Minibinder design against a halobacterial output domain-containing protein

Target sequence: MGSRSDTPIDSTTDFEELAARLRTQSDNAPGSDTERVTIRSLEAVDADALSELLEAEESEGTAPGELVFVLSRANAELLVEREFDVDDVDELEDVLGRAVQVEDEMPDDTILLLDPDAVDGEAIDDPDAIACGIVGTDH

Starting binder sequence: SYLEREIRRAERVLRELERFFEREGISREELRMLMRRAVKVYKELKRLERMAKGNERLRRKVKRLIERIKELLKRIFSRLAQ

Backbone model:
């Protein structure tokens, strides 16, 4: 496995806008496409946060092997360099047993775990196949 | 030597974690605790690998332990996703 030039999620996906919509879910009107997305408050970007998102999606009955973590570059670097002390994102994927997509447009306070088929641009096609973690400091 | 003792200590903890993972009826809380302990062992083994620079025999031993803990972590995360 030499180069990882492909990404599991289409490059047309607007992760900045998607994350923004998900972060306001508690204020959204009923019936919006974000209403059924699983939201979790996370204390930090660490192994516990990743496990919490995985457990949340397991309870929704989503096919386990298809979900992809989407991370900002800063969070990917934190996980690679500090949390797991691995060499690169490829090794992080080996440890997690799933793909990790790094997106510069992702906010640093947001982690996504989703089925690549659940999103199209900024649209949510399958909200049950998306878990969003929001890292907060005011709890 | 110090390095050899630390490598043996890490291997003992790794074996404990592997046995714990195979226990019947492990709870979600126990699985998360196991994950945290495994991450700590992985980081310690990476540190030991760096300290073993210049001693090929010990470095290869540590590399084999690293592959074992990586496999354990992969299995732990897979099971957390179930």
């Amino acid at each position: 496995m030499g180069s990882r030039s492909d990404t599991p999620i289409d490059s047309t996906t607007d992760f900045e806008e998607l994350a923004a919509r998900l972060r306001t879910q508690s204020d959204n009107a009923p019936g919006s496409d974000t209403e059924r997305v699983t939201i979790r408050s996370l204390e930090a970007v660490d192994a516990d946060a990743l496990s919490e998102l995985l457990e949340a999606e397991e309870s929704e009955g989503t096919a386990p092997g298809e979900l992809v973590f989407v991370l900002s570059r800063a969070n990917a670097e934190l996980l690679v360099e500090r949390e797991f002390d691995v060499d690169d994102v490829d090794e992080l994927e080996d440890v997690l047993g799933r793909a990790v997509q790094v997106e510069d447009e992702m906010p640093d306070d947001t982690i996504l775990l989703l089925d690549p088929d659940a999103v199209d641009g900024e649209a949510i096609d399958d909200p049950d196949a998306i878990a969003c973690g929001i890292v907060g400091t005011d709890h | 030597s110090y390095l050899e003792r630390e490598i043996r200590r890490a291997e003992r903890v790794l074996r404990e974690l592997e046995r714990f993972f195979e226990r019947e009826g492990i709870s979600r809380e126990e699985l998360r605790m196991l994950m945290r302990r495994a991450v700590k062992v992985y980081k310690e083994l990476k540190r030991l690998e760096r300290m073993a620079k210049g001693n090929e025999r010990l470095r290869r031993k540590v590399k084999r332990l690293i592959e074992r803990i990586k496999e354990l972590l992969k299995r732990i995360f897979s099971r957390l996703a179930q």

All structures and binding effects described here are computed, not measured.

1. With Lys70→Leu/Leu73→Ile, the binder is predicted to bind about as strongly as the starting design, which remains the incumbent. Position 70, on the binder's third helix, gives up its salt bridge to target Glu91, and Ile73 only grazes target Val95, where leucine rested. Gains elsewhere may compensate, including a salt bridge from binder Lys46 to target Asp85.

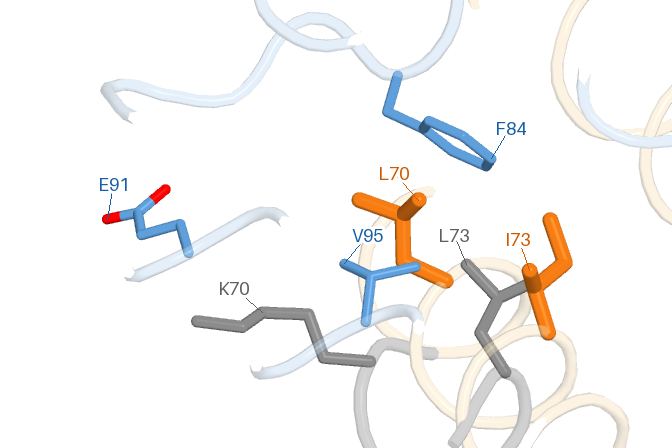
Lys70→Leu/Leu73→Ile near target Phe84, Glu91 and Val95, with old side chains gray, new ones orange and target residues blue. These views use one predicted model apiece and draw its polar contacts as dashes; the text goes by what most predictions agree on, which may be fewer bonds.

2. Arg36→Lys/Val39→Lys sharply lowers predicted affinity and is dropped. In the incumbent's second helix, Arg36 forms a salt bridge with target Asp48, while Val39 lies lightly against target Ala47, Glu83 and Phe84. The variant cannot be placed reliably on the target, and this design does not separate the two mutations.

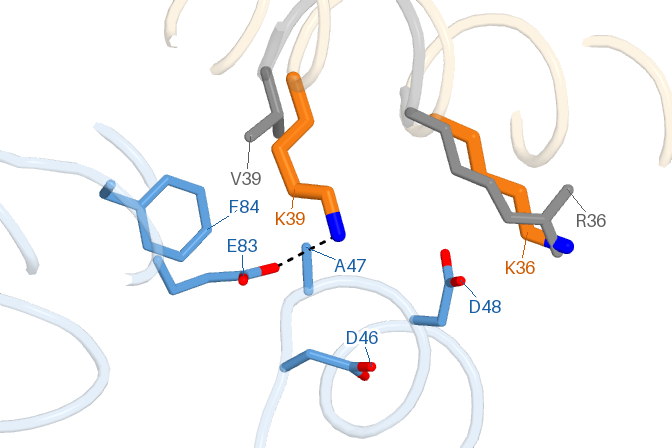
Arg36→Lys/Val39→Lys beside target Ala47, Asp48, Glu83 and Phe84.

3. Swap in Val39→Arg/Lys43→His and the modelled binder ends up weaker, so the incumbent stays. No dependable binding arrangement emerges. Arginine may be too long and polar for the valine's spot, while histidine has less reach and charge than Lys43, which lies against target Glu83. Either could be responsible.

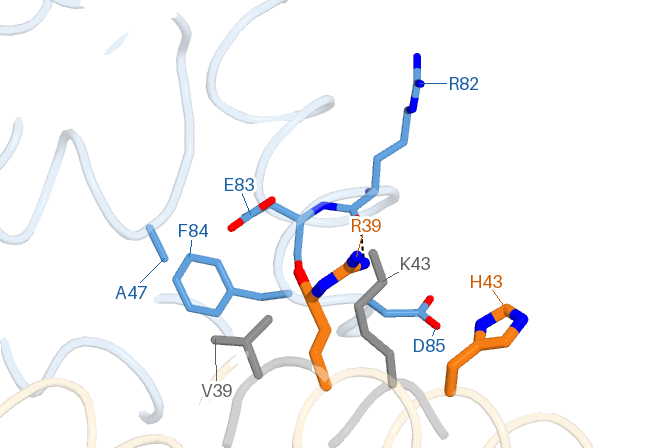
Val39→Arg/Lys43→His near target Ala47, Glu83 and Phe84.

4. The Lys46→Gln/Phe77→His variant loses much of its predicted affinity and is set aside. Binder Lys46 forms salt bridges with target Asp87 and Glu91, and binder Phe77 nestles among target Leu54, Phe84, Val95 and Leu96. The variant's position on the target is uncertain. Both the lost charge and a polar ring in that hydrophobic patch are plausible causes.

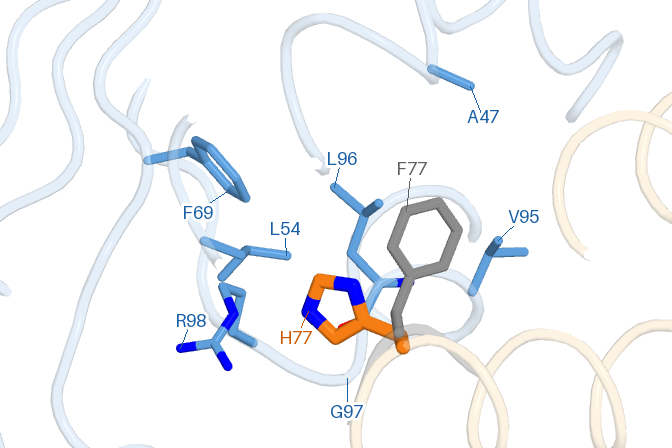
Phe77→His near target Leu54, Val95 and Leu96, with the variant overlaid on the earlier design's pose.

5. Lys74→Arg leaves computed binding essentially as it is, and the incumbent is kept. The lysine rests on target Gly97, whereas the arginine brushes target Asp94, Val95 and Gly97. It keeps the positive charge but forms no salt bridge, which may be why little changes.

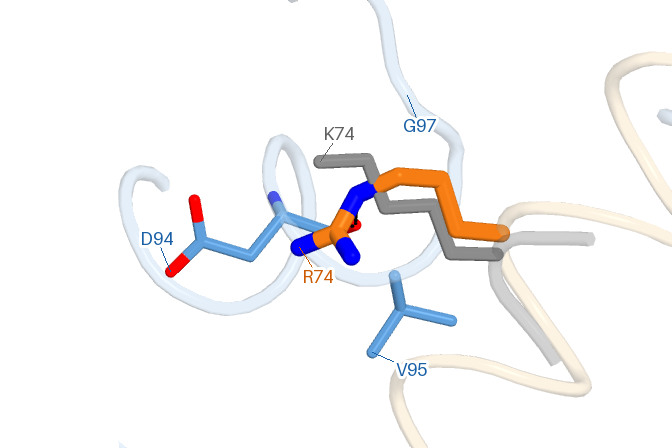
Lys74→Arg beside target Asp94, Val95 and Gly97.

6. The Ser78→Asn variant is expected to bind far more strongly and becomes the incumbent. Ser78, near the end of the binder's third helix, has no lasting contact with the target. The longer asparagine reaches target Arg98 and makes a hydrogen bond. A polar amide plausibly suits this loop, although one bond may not explain so large a gain, especially as binder Arg28 loses its salt bridge to target Glu58.

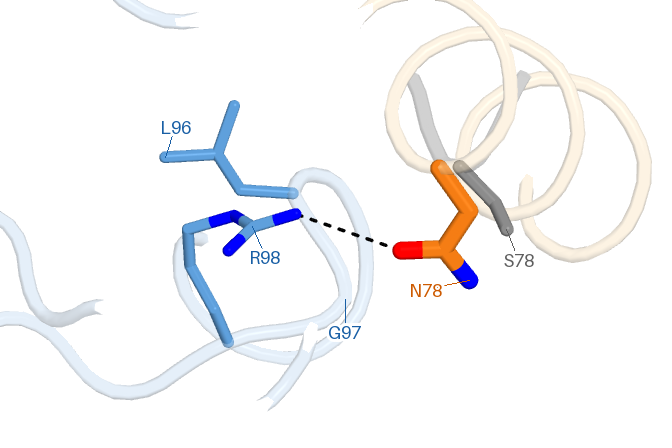
Ser78→Asn beside target Leu96, Gly97 and Arg98.

7. If the binder carries Phe77→Tyr, it is predicted to bind much less strongly, and the mutation is rejected. Adding only a hydroxyl leaves the binder without a well-defined position on the target. The patch formed by target Leu54, Phe84, Val95 and Leu96 probably offers that group neither room nor a hydrogen-bonding partner.

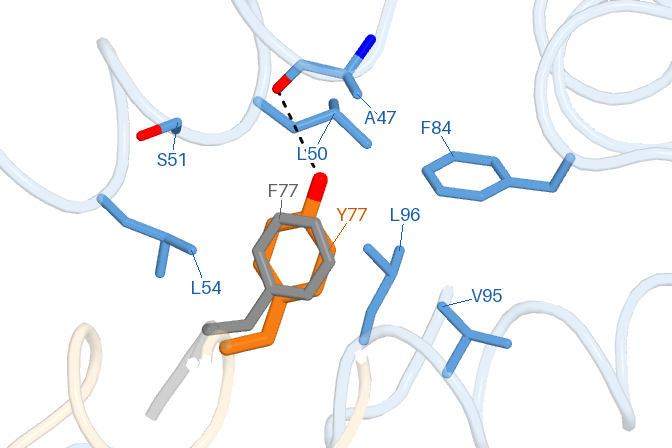
Phe77→Tyr among target Leu54, Phe84, Val95 and Leu96.

8. Arg59→Tyr/Lys74→Arg keeps modelled affinity about unchanged and is not carried forward. Binder position 59 makes no steady contact with the target as either residue. At position 74, arginine does what lysine does in the incumbent: it lies against target Gly97 while its backbone hydrogen-bonds to that of target Val95.

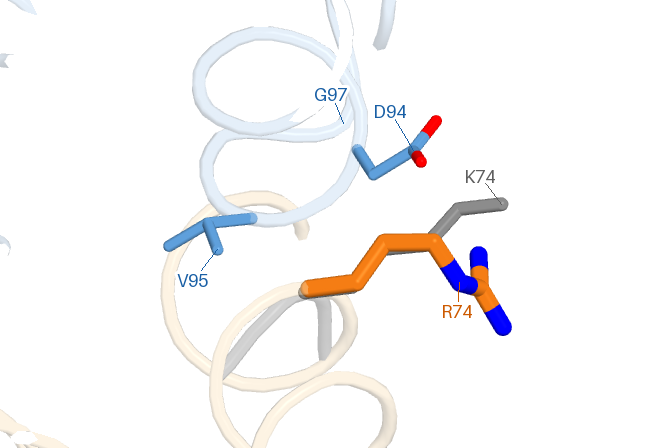
Lys74→Arg next to target Asp94, Val95 and Gly97.

9. Swap in Lys43→Arg/Lys74→Arg and the binder comes out stronger in the prediction, so both mutations enter the incumbent. Lys43 hydrogen-bonds to the backbone of target Arg82 and lies against target Glu83 and Asp85. Arg43 instead grips Glu83 through both a salt bridge and a backbone hydrogen bond, which suits its broad guanidinium group. Lys74→Arg changes no contacts here and is neutral in designs 5 and 8, so Arg43 is the likelier cause, though it is not tested alone. The gain comes despite binder Asn78 losing its hydrogen bond to target Arg98.

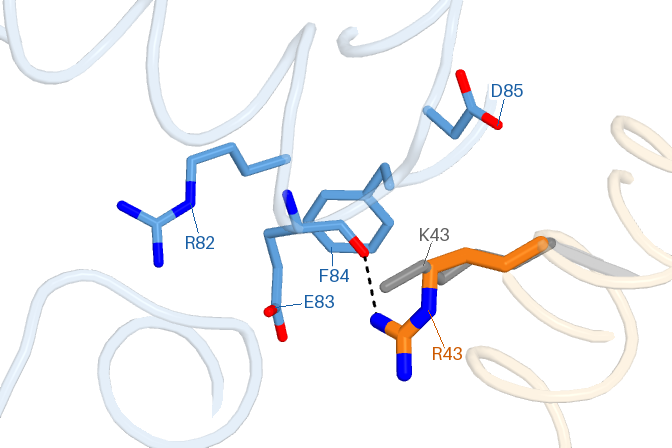
Lys43→Arg beside target Arg82, Glu83, Phe84 and Asp85.

10. The Arg36→Asp variant suffers a large loss of computed affinity and is discarded. Binder Arg36 lies against target Asp48 and pairs with its charge. Aspartate would replace that attraction with repulsion, which probably explains why the model finds no convincing complex.

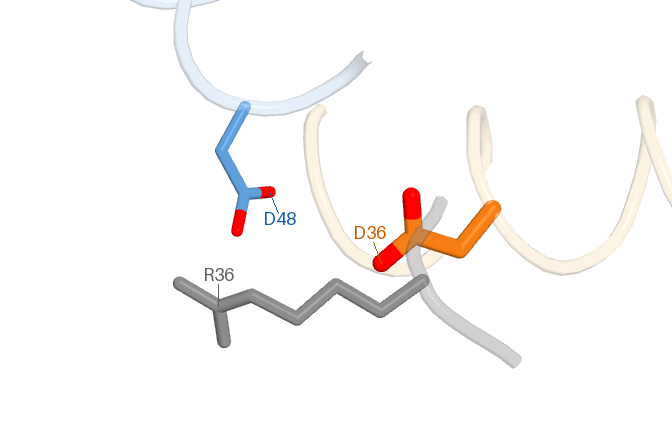
Arg36→Asp opposite target Asp48.

11. Arg74→Phe greatly weakens predicted binding, and the incumbent stands. The ring still rests on target Gly97, but the backbone hydrogen bond to target Val95 disappears, as does the distant salt bridge between binder Arg32 and target Asp48. Since lysine and arginine both serve here, a flexible, positive side chain seems to seat the helix better than a rigid aromatic one.

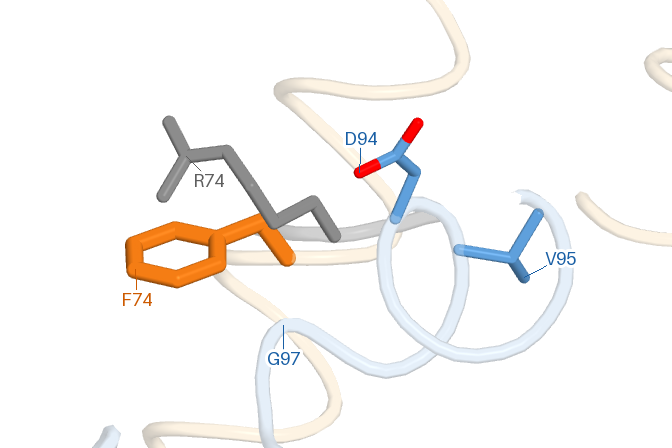
Arg74→Phe near target Asp94, Val95 and Gly97.

12. The Arg43→Val variant is expected to bind far less strongly and is not kept. Its placement on the target is unresolved. Short, uncharged valine can reproduce neither the arginine's salt bridge nor its hydrogen bond with target Glu83, suggesting that this position needs reach and positive charge.

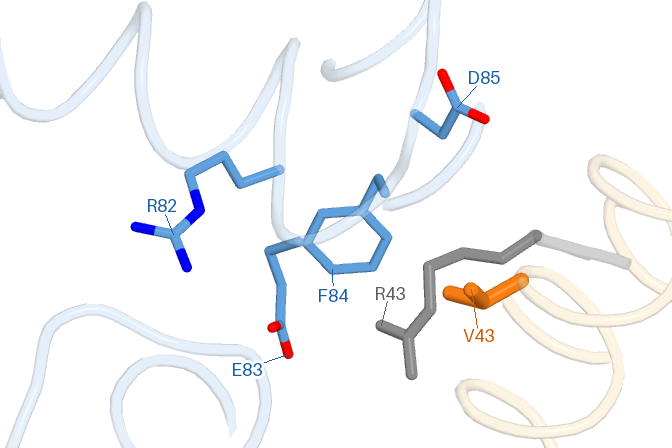
Arg43→Val beside target Arg82, Glu83 and Asp85.

13. With Asn78→Leu, the binder is predicted to hold the target much less tightly, so asparagine stays. In the incumbent, Asn78 only skims target Leu96, Gly97 and Arg98, and leucine likewise skims the last two. Binder Arg32 loses its contacts with target Asp48 and Ser51, while binder Arg28 regains target Glu58. The local contacts do not explain the drop, but the amide appears to suit this site better than either serine or a similarly sized hydrocarbon.

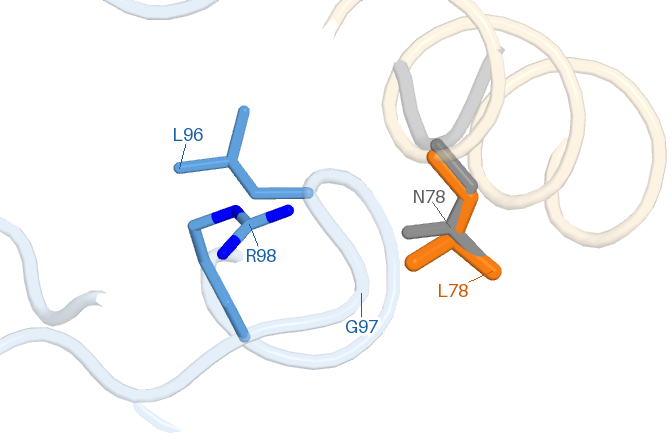
Asn78→Leu beside target Leu96, Gly97 and Arg98.

14. Gln82→Asn makes no real difference to computed affinity, and the incumbent is unchanged. This is the binder's last residue, just beyond the third helix, and either amide makes only glancing contact with target Pro64. Shortening it seems to cost nothing.

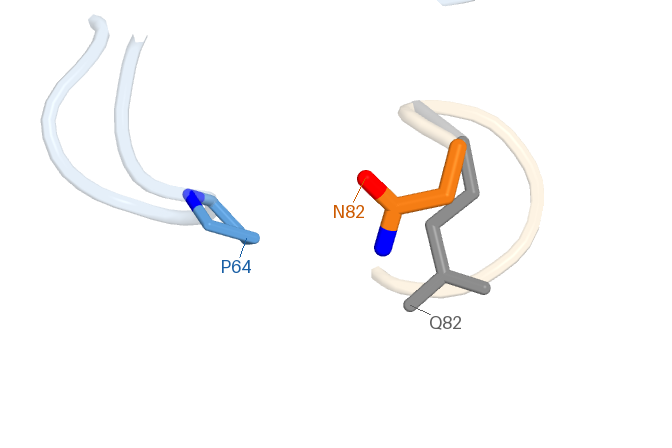
Gln82→Asn near target Pro64.

15. Swap in Tyr42→Trp/Phe77→His and the modelled binder ends up far weaker, so neither mutation is retained. Binder Tyr42 lies on target Val86 and Val95 and hydrogen-bonds to target Glu91. The variant has no trustworthy docked structure. Tryptophan may crowd the tyrosine's site, and histidine again brings polarity to the hydrophobic patch around target Leu54, but their shares cannot be separated.

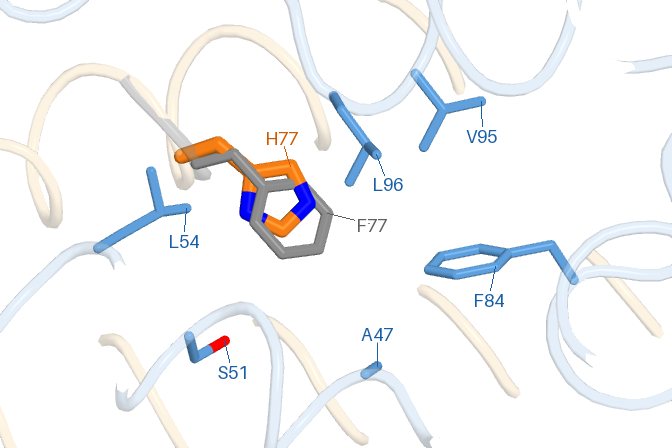
Phe77→His among target Leu54, Phe84, Val95 and Leu96, with the variant overlaid on the earlier design's pose.

16. The Val39→Lys variant loses a great deal of predicted affinity and is dropped. Binder Val39 now sits against target Phe84, and with lysine the complex no longer forms convincingly. A long, charged side chain probably fits poorly against that ring, despite the acidic residues nearby. The same mismatch could account for designs 2 and 3, leaving the effects of Arg36→Lys and Lys43→His unknown.

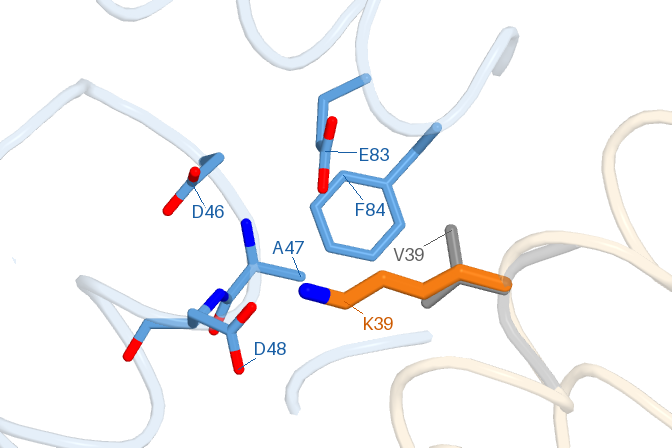
Val39→Lys near target Ala47, Glu83 and Phe84, with the variant overlaid on the earlier design's pose.

17. Tyr42→Phe/Leu73→Phe weakens computed binding severely, and the incumbent remains. Phe42 still touches target Val86, but it loses contact with target Val95 and has no hydroxyl to bond with target Glu91. Phe73 rests on Val95 as the leucine does. The missing hydrogen bond is a plausible cause, but so is the extra bulk at position 73.

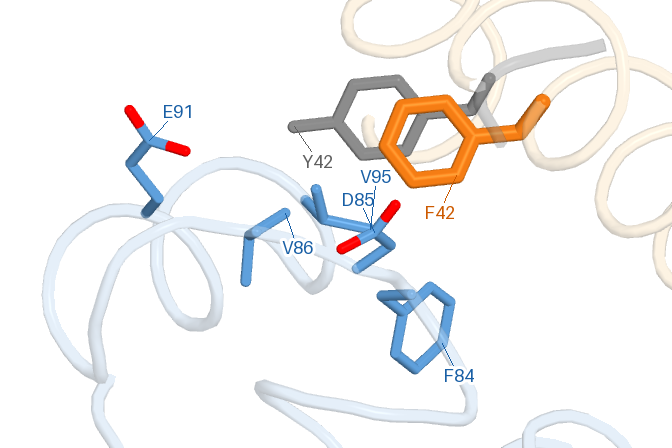
Tyr42→Phe near target Phe84, Val86, Glu91 and Val95.

18. The Leu80→Ile variant is expected to bind more strongly and becomes the incumbent. Leucine, at the end of the binder's third helix, lies against target Glu55. Isoleucine keeps that contact and adds target Ser51, one turn away on the same helix. Branching closer to the backbone may give a snugger fit.

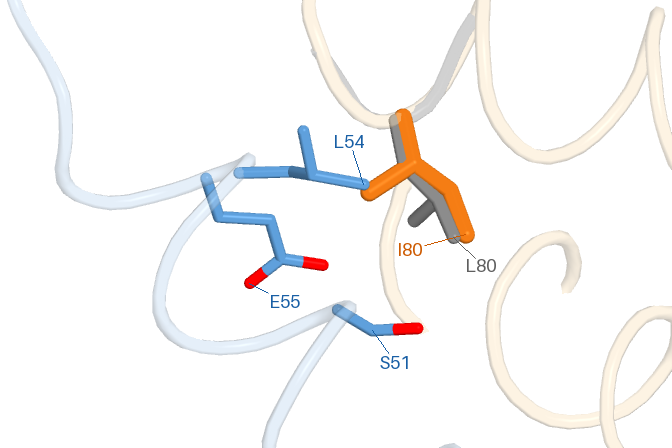
Leu80→Ile against target Ser51, Leu54 and Glu55.

19. With Arg12→Ile/Arg28→Lys, the binder is predicted to bind less strongly, and the incumbent is kept. Position 12, on the binder's first helix, stays clear of the target. Lys28 sits closer against target Glu55 than the arginine does, and binder Arg32 gains a hydrogen bond to target Ser51. These contacts do not explain the loss, and neither mutation can be singled out.

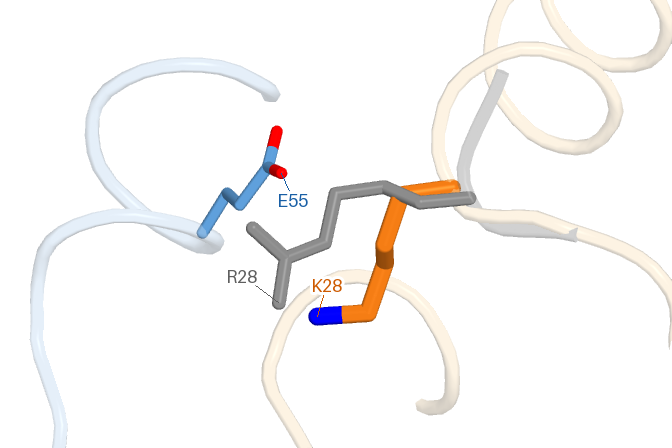
Arg28→Lys beside target Glu55.

The best design overall is that of design 18, carrying Lys43→Arg/Lys74→Arg/Ser78→Asn/Leu80→Ile. It is predicted to bind far more strongly than the starting binder, with a confidently modelled interface.

Final binder sequence: SYLEREIRRAERVLRELERFFEREGISREELRMLMRRAVKVYRELKRLERMAKGNERLRRKVKRLIERIKELLRRIFNRIAQ

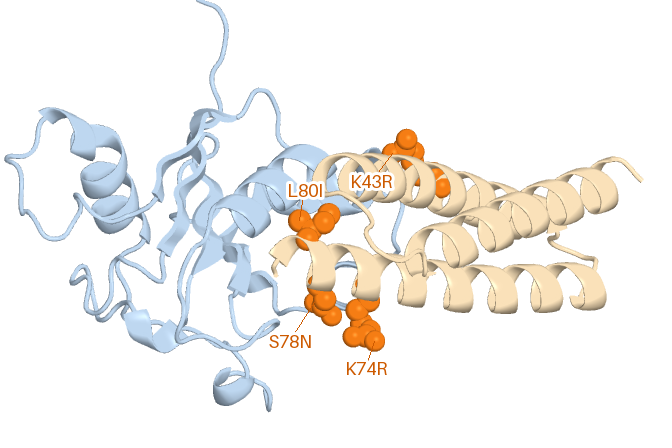
The final complex, with the target pale blue, the binder pale orange and side chains that differ from the start shown as orange spheres.

The predictions favor a binder whose second and third helices present a close-fitting hydrophobic center surrounded by positive charge. At the center, binder Phe77 meets target Leu54, Phe84, Val95 and Leu96. Compact nonpolar side chains support it: binder Met35 on target Ala47, Val39 on Phe84, Leu73 on Val95, Ile80 on Ser51 and Glu55, and Ala81 on Leu54. Binder Tyr42 both covers target valines and hydrogen-bonds to target Glu91.

Around this center, the target's acidic residues call for long, basic side chains. Binder Arg32 pairs with target Asp48, Glu52 and Glu55, Arg36 with Asp48, Arg43 with Glu83, Lys46 with Asp87 and Glu91, and Arg50 with Asp85. Binder Lys70 also forms salt bridges, though it appears more replaceable. Beside target Gly97 and Arg98, the predictions favor lysine or arginine at binder position 74 and asparagine at 78.

They disfavor a polar ring at binder position 77, a long charged residue at 39, an acid at 36, valine at 43, and hydrophobic replacements at 74 or 78. Tyr42 is best retained, although it is only changed alongside other mutations, while positions 59 and 82 appear tolerant.